# Side-chain swaps in a minibinder against an Oxalobacter NlpC/P60 protein

The target was an NlpC/P60 domain-containing protein from Oxalobacter.

Target sequence: MTPAQITEYIGMPWVSGEWDCWAFFRHCQATYYGRDVPAVDVDALDLRQVITTMETHDERSNWFEVTDPKDGDAVLMQRNRYPSHIGMWVNVDGGKVLHCAQGMGVVCQTRQALALDGWGLMTFWHHR

Starting binder: MEEILKGLSPSSRRIFLIALKIVIRQYAKSGSPESKEQVRAPISWLLRKFGAYSPEIREYLKEKFEEIKRRRQ

The predicted pose of the binder on its target:
């Protein structure tokens, strides 16, 4: 995604089940990268359902972990023992994470800013 | 509605329609305090994002949201 495209989404509010972290990730993948990431019929506030879906869904086999993320790569984030939030890596200012978070809506943040918000543990996933 | 959107780029039109659909669906769910805030936030964002620069879009959004509120009752 380009900076101009990203700017059009900034501040769009988080809405459970309609425009949460997973829904926004899916939208970006479909619209800008041509990837049809399956819908997950889970409550975005139920972290166990989100984690189980990310770990056990057939879609997981389409992604492999990388250490150096590229534009469009998935970013799994965690504050505790397991991932509970998802964003997307974008080539802006040497790399940022574009995501939709409860309370903030759509934001584009550095790894450092996310770490200060408690998202210090991240993994990066590239689509085959 | 097509007339008021003619001034928007294809991407801006897409984003406008996504946010409007969210509002409509959230009103259909109705009843919880959480649902009320989840409708108010995208309404406010639509008004700030699109309504500040187009009186036509602002009036459309205000009228549409009042109509949606009435139908919920």
């Amino acid at each position: 995604m380009t900076p101009a495209q990203i700017t059009e989404y900034i501040g769009m509010p988080w809405v459970s089940g309609e425009w949460d972290c997973w829904a926004f990730f899916r939208h970006c993948q479909a619209t800008y990268y041509g990837r049809d990431v399956p819908a997950v019929d889970v409550d975005a506030l139920d972290l166990r359902q989100v984690i189980t879906t990310m770990e056990t869904h057939d879609e997981r086999s389409n992604w492999f972990e990388v250490t150096d993320p590229k534009d469009g790569d998935a970013v799994l984030m965690q504050r505790n023992r397991y991932p509970s939030h998802i964003g997307m890596w974008v080539n802006v200012d040497g790399g940022k994470v574009l995501h939709c978070a409860q309370g903030m809506g759509v934001v584009c943040q550095t790894r450092q800013a996310l770490a200060l918000d408690g998202w210090g543990l991240m993994t990066f996933w590239h689509h085959r | 509605m097509e007339e008021i959107l003619k001034g928007l780029s294809p991407s801006s039109r897409r984003i406008f329609l996504i946010a409007l659909k969210i509002v409509i669906r959230q009103y259909a769910k109705s009843g919880s305090p959480e649902s009320k805030e989840q409708v108010r936030a995208p309404i406010s964002w639509l008004l700030r994002k699109f309504g500040a620069y187009s009186p036509e879009i602002r009036e459309y959004l205000k009228e549409k949201f009042e109509e949606i509120k009435r139908r919920r009752q």

All structures and binding outcomes here were computed predictions, not measurements.

## Q26H and K29Q

In helix 2 of the starting binder, Q26 rested against target V15, and K29 formed a salt bridge with target E18. The double mutant scored below the start, which remained the template. H26 still reached target V15, but neutral Q29 only grazed E18, and binder Q38 lost its hydrogen bond to the target S16 backbone. The missing charge pair was a plausible cause, though neither swap was tested alone.

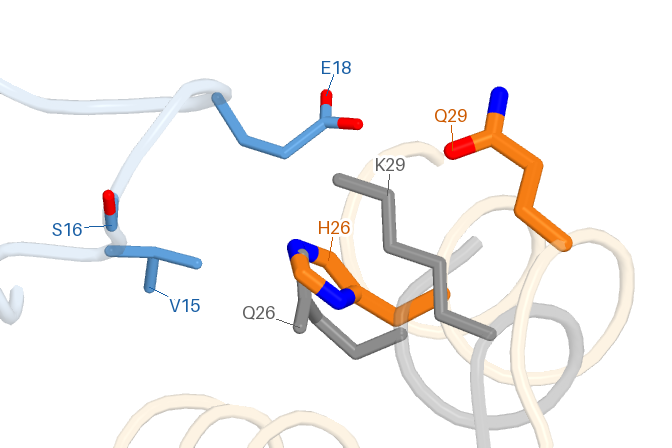
Q26H and K29Q, with old side chains in gray, new ones in orange, and target V15, S16 and E18 in blue. The close-ups each come from a single predicted structure, whose polar contacts are dashed; a bond that most other predictions lack is treated as absent in the text.

## S12A

Binder S12, also in helix 2, made a hydrogen bond to target E8. Swapping it for alanine was predicted to be neutral, and the template kept serine. With no hydroxyl, A12 had little contact with E8, which suggested that the bond had contributed little.

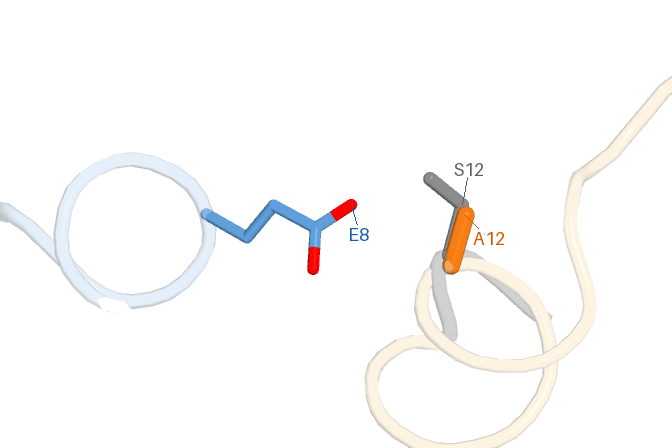
S12A beside target E8.

## I15V and Q26K

Binder I15 lay against E8 and Y9 on a target helix, while Q26 touched V15 in a target loop. Predicted affinity rose, and both swaps entered the template.

The new valine kept those neighbors and added target M12. K26 touched target V15 and E18 and hydrogen-bonded to the S16 backbone. Elsewhere, binder K49 gained a salt bridge with target E8, S11 lost its bond to E8, and Q38 lost its hold on target V15 and S16. A long, positive side chain near E18 made chemical sense, but either swap could have supplied the gain.

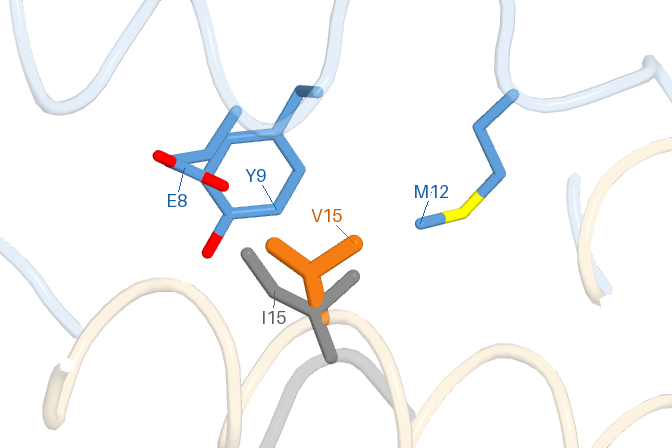
I15V with target E8, Y9 and M12.

## R25N

Binder R25 ran alongside target E18 from helix 2. The asparagine mutant scored level with the template and was not kept. N25 stayed against E18 and formed a hydrogen bond with it, perhaps making up for the lost positive charge.

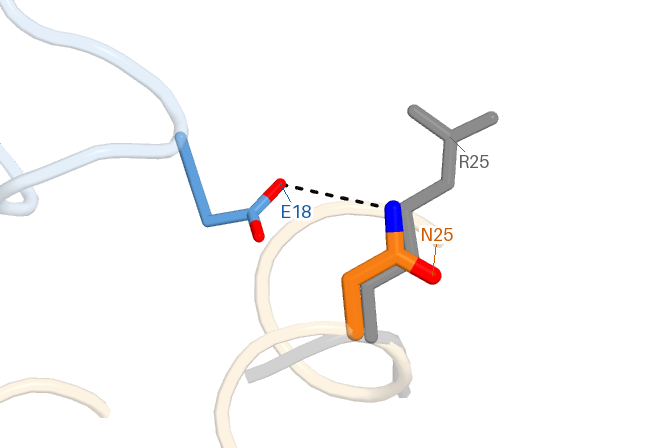
R25N next to target E18.

## R14H and V15E

Binder R14 touched target T31, and binder V15 sat against target E8, Y9 and M12. Together, the swaps were predicted to diminish binding sharply. The mutant could not be placed reliably on the target, so its contacts were unknown. Glutamate in a partly hydrophobic patch beside acidic E8 was the likelier problem, although H14 may have contributed.

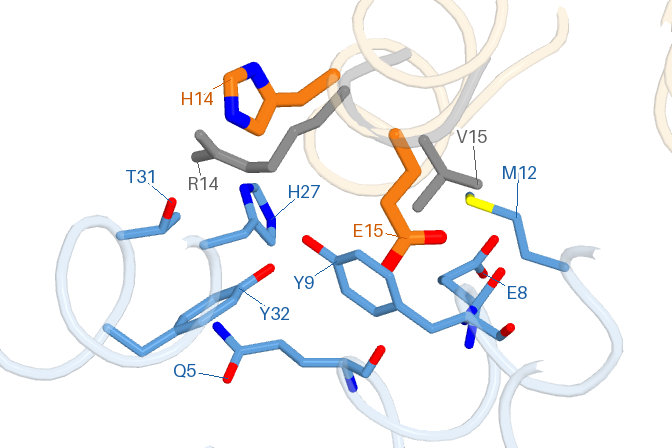
V15E and R14H laid onto the earlier design's pose, with target Q5, E8, Y9, M12, H27, T31 and Y32.

## S12F and I18T

Binder S12 hydrogen-bonded to target E8, and I18 nestled among target M12, W19 and H27. Predicted affinity hardly moved, so the template stood.

F12 leaned on E8, while T18 kept W19 and H27 but lost M12. Other contacts shifted both ways: binder A19 picked up target M12 and S11 regained its E8 bond, while K49 traded its E8 salt bridge for a bond to the target T7 backbone. Gains and losses may have cancelled.

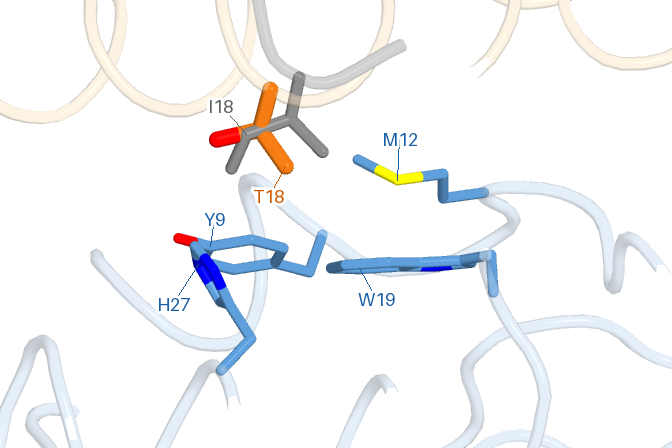
I18T among target Y9, M12, W19 and H27.

## W45N

Binder W45, in helix 3, covered target G11, M12 and P13 and hydrogen-bonded to the G11 backbone. With asparagine there, the design was far less likely to bind, by the model. No dependable bound arrangement emerged. This single swap pointed to tryptophan as an anchor: asparagine can donate a hydrogen bond, but has neither the reach nor the broad nonpolar face of an indole ring.

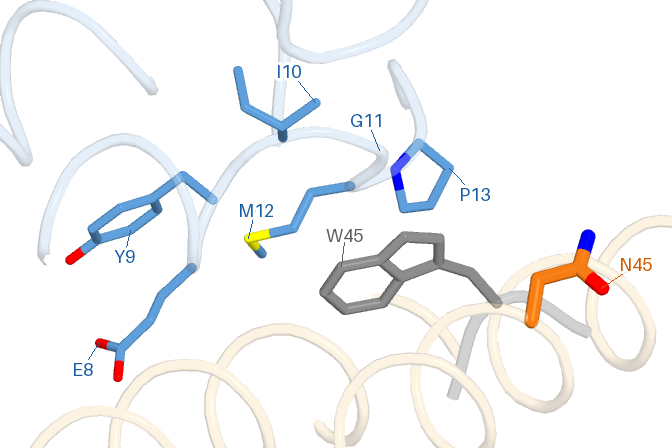
W45N with target E8, Y9, I10, G11, M12 and P13.

## S12A on the I15V/Q26K template

Binder S12 still bonded to target E8 when alanine was tried again. This time the swap was predicted to be beneficial, and it was carried forward. A12 once more only brushed E8, and binder R25 eased away from target E18, so the contacts did not explain the gain. Alanine favors helices more than serine does, but that alone would not account for the earlier neutral result.

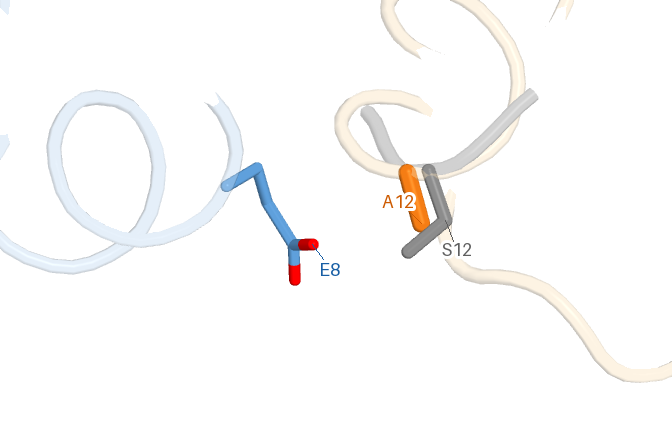
S12A and the nearby target E8.

## S11N and K26R

Binder S11 touched target Q5, while K26 met target V15 and bonded to the S16 backbone. The mutant scored below the template. Yet N11 added hydrogen bonds to target Y32 and the Q5 backbone, and R26 kept lysine's contacts while also reaching E18. The contacts gave no clear reason for the drop.

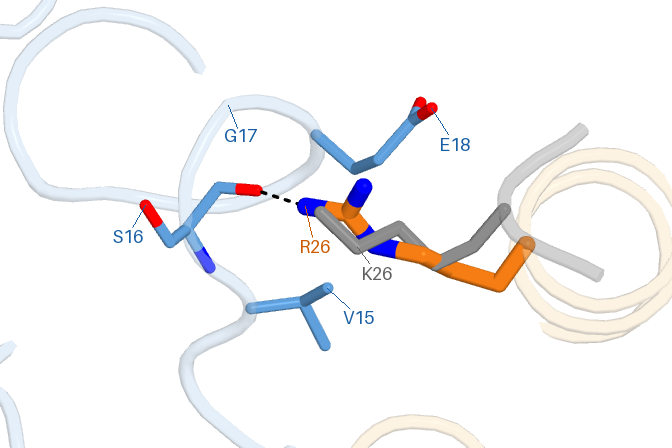
K26R beside target V15, S16, G17 and E18.

## S11P

Binder S11, against target Q5 early in helix 2, was next replaced with proline. The swap was predicted to be neutral and was left out. P11 kept the Q5 contact, while binder A12 and R25 settled against target E8 and E18, respectively. Proline was probably tolerated because the first turn of a helix does not need its backbone NH groups for helical hydrogen bonds.

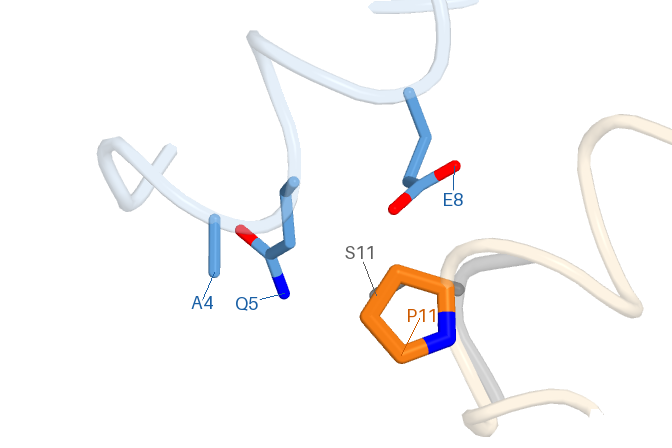
S11P with target A4, Q5 and E8.

## I18V and I22G

Binder I18 contacted target M12, W19 and H27, and I22, one turn along, contacted target V15, E18 and W19. Predicted affinity fell steeply. V18 retained only W19, and G22 scarcely reached E18. Shrinking both residues removed much of the hydrophobic contact, and glycine may also have loosened the helix.

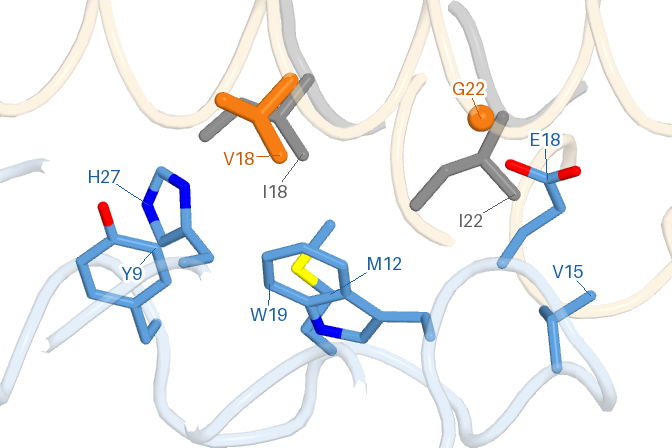
I18V and I22G facing target Y9, M12, V15, E18, W19 and H27.

## K26R and K49L

Binder K26 engaged target V15 and S16, and K49 in helix 3 formed a salt bridge with target E8. This pair of swaps was predicted to be strongly deleterious, and the model found no convincing placement. Leucine could not pair with E8's charge, a possible reason for the size of the loss. However, R26 had also appeared in an earlier losing mutant, so the blame could not go to L49 alone.

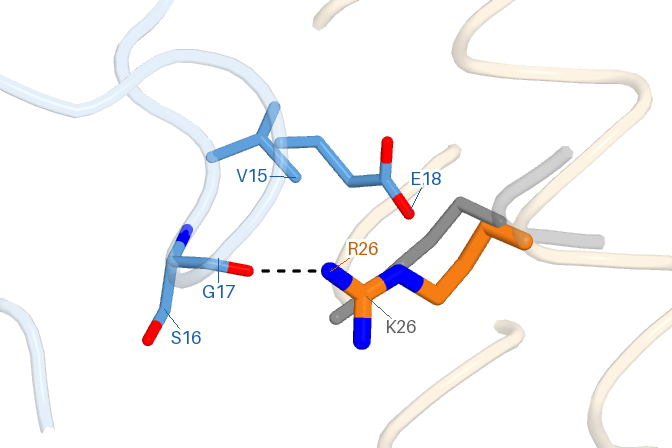
K26R with target V15, S16, G17 and E18.

## I18L and I22E

Binder I18 and I22, which both touched target W19, became leucine and glutamate. The mutant scored far below the template. Its position on the target was too uncertain to assign contacts. E22 would have brought a negative charge close to target E18 and the nonpolar V15 and W19, probably a harsher change than leucine at 18.

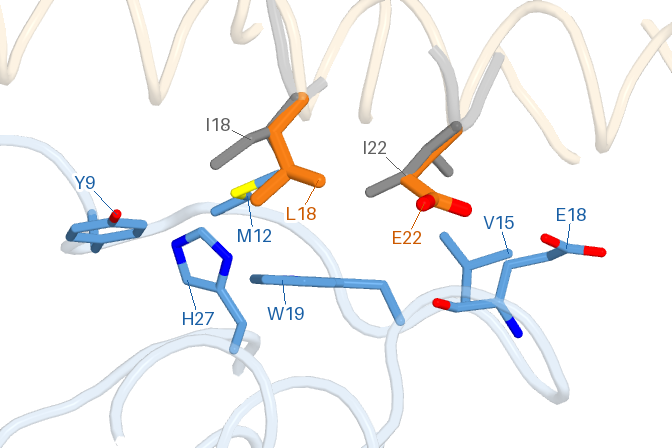
I18L and I22E with target Y9, M12, V15, E18, W19 and H27.

## I18L and A19L

Binder I18 sat against target M12, W19 and H27, while A19 only skimmed M12. Leucine at both positions was predicted to diminish binding. L18 kept all three partners and L19 pressed on M12, but binder A41 lost contact with target P13. The extra bulk or altered branching may have nudged helix 3 away from the loop.

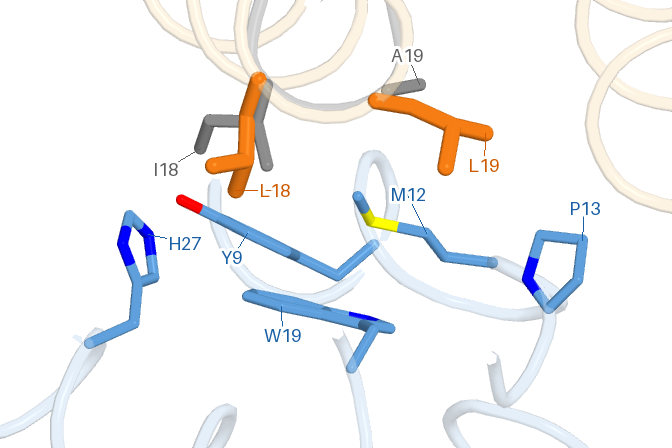
I18L and A19L near target Y9, M12, P13, W19 and H27.

## Q38L

Binder Q38, in helix 3, made only glancing contact with target V15 and S16. The leucine mutant was less likely to bind, by the model. L38 remained at the fringe of target V15 and no longer reached S16. It apparently gave up a polar group suited to that loop without gaining useful hydrophobic contact.

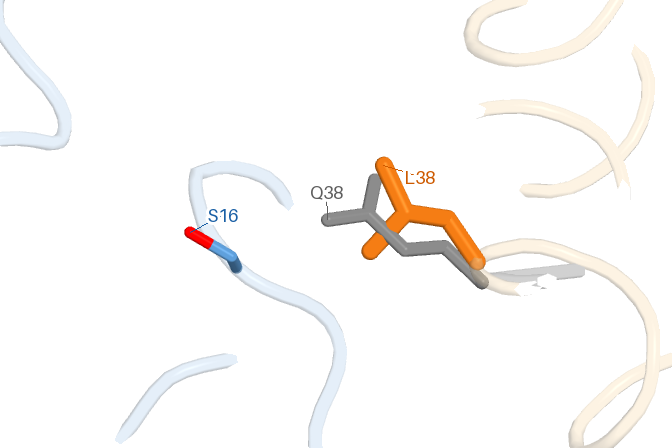
Q38L near target S16.

## R14L and P42A

Binder R14 touched target T31, and P42 in helix 3 lay against target P13 and V15. The swaps were predicted to boost binding, and both were kept.

The new residues made only light contact, L14 with target Y9, T31 and Y32, and A42 with P13. Binder K26 gained another hydrogen bond to target S16, while A19 and Q38 closed on target M12 and V15, respectively. Binder I18 lost target M12, and I22 lost E18. Replacing a proline within helix 3 may have improved the overall fit, but neither swap was isolated.

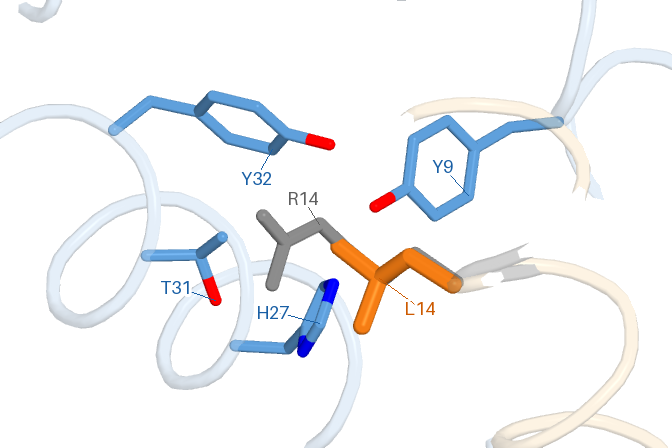
R14L with target Y9, H27, T31 and Y32.

## S12A, R14L, I15V, Q26K and P42A together

The best design carried these five swaps and scored far above the start, with a confidently predicted interface.

Final binder: MEEILKGLSPSARLVFLIALKIVIRKYAKSGSPESKEQVRAAISWLLRKFGAYSPEIREYLKEKFEEIKRRRQ

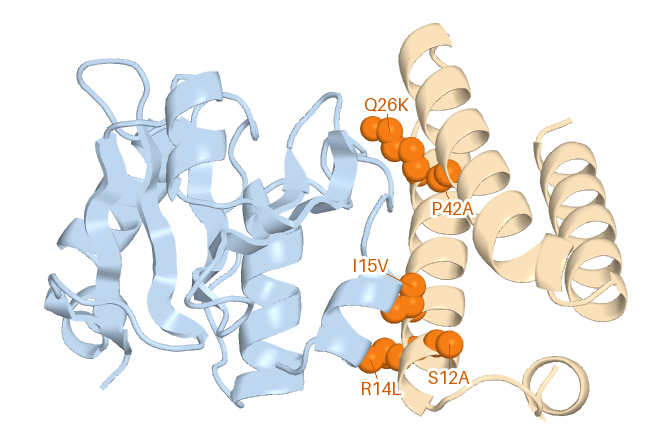
The final complex, with the target in pale blue, the binder in pale orange, and side chains changed from the start as orange spheres.

The predictions favored a binder with a hydrophobic center: V15 against target E8 and Y9, I18 against W19 and H27, a small A19 against M12, and I22 against target V15 and W19. Binder W45, spread over target G11 to P13, had the clearest support as an anchor.

Around that center they favored positive and polar side chains: binder K26 and Q38 at target S16, R25 and K29 at E18, and K49 at E8. Position 25 also tolerated asparagine. Alanine suited binder position 12 once I15V and Q26K were present, and L14 and A42 were favored as a pair.

The predictions argued against asparagine at binder position 45 and leucine at 38. With less certainty, because the swaps came in pairs, they also disfavored glutamate at 15 or 22, glycine at 22, leucines at 18 and 19, arginine at 26, and removing the charge at 29 or 49.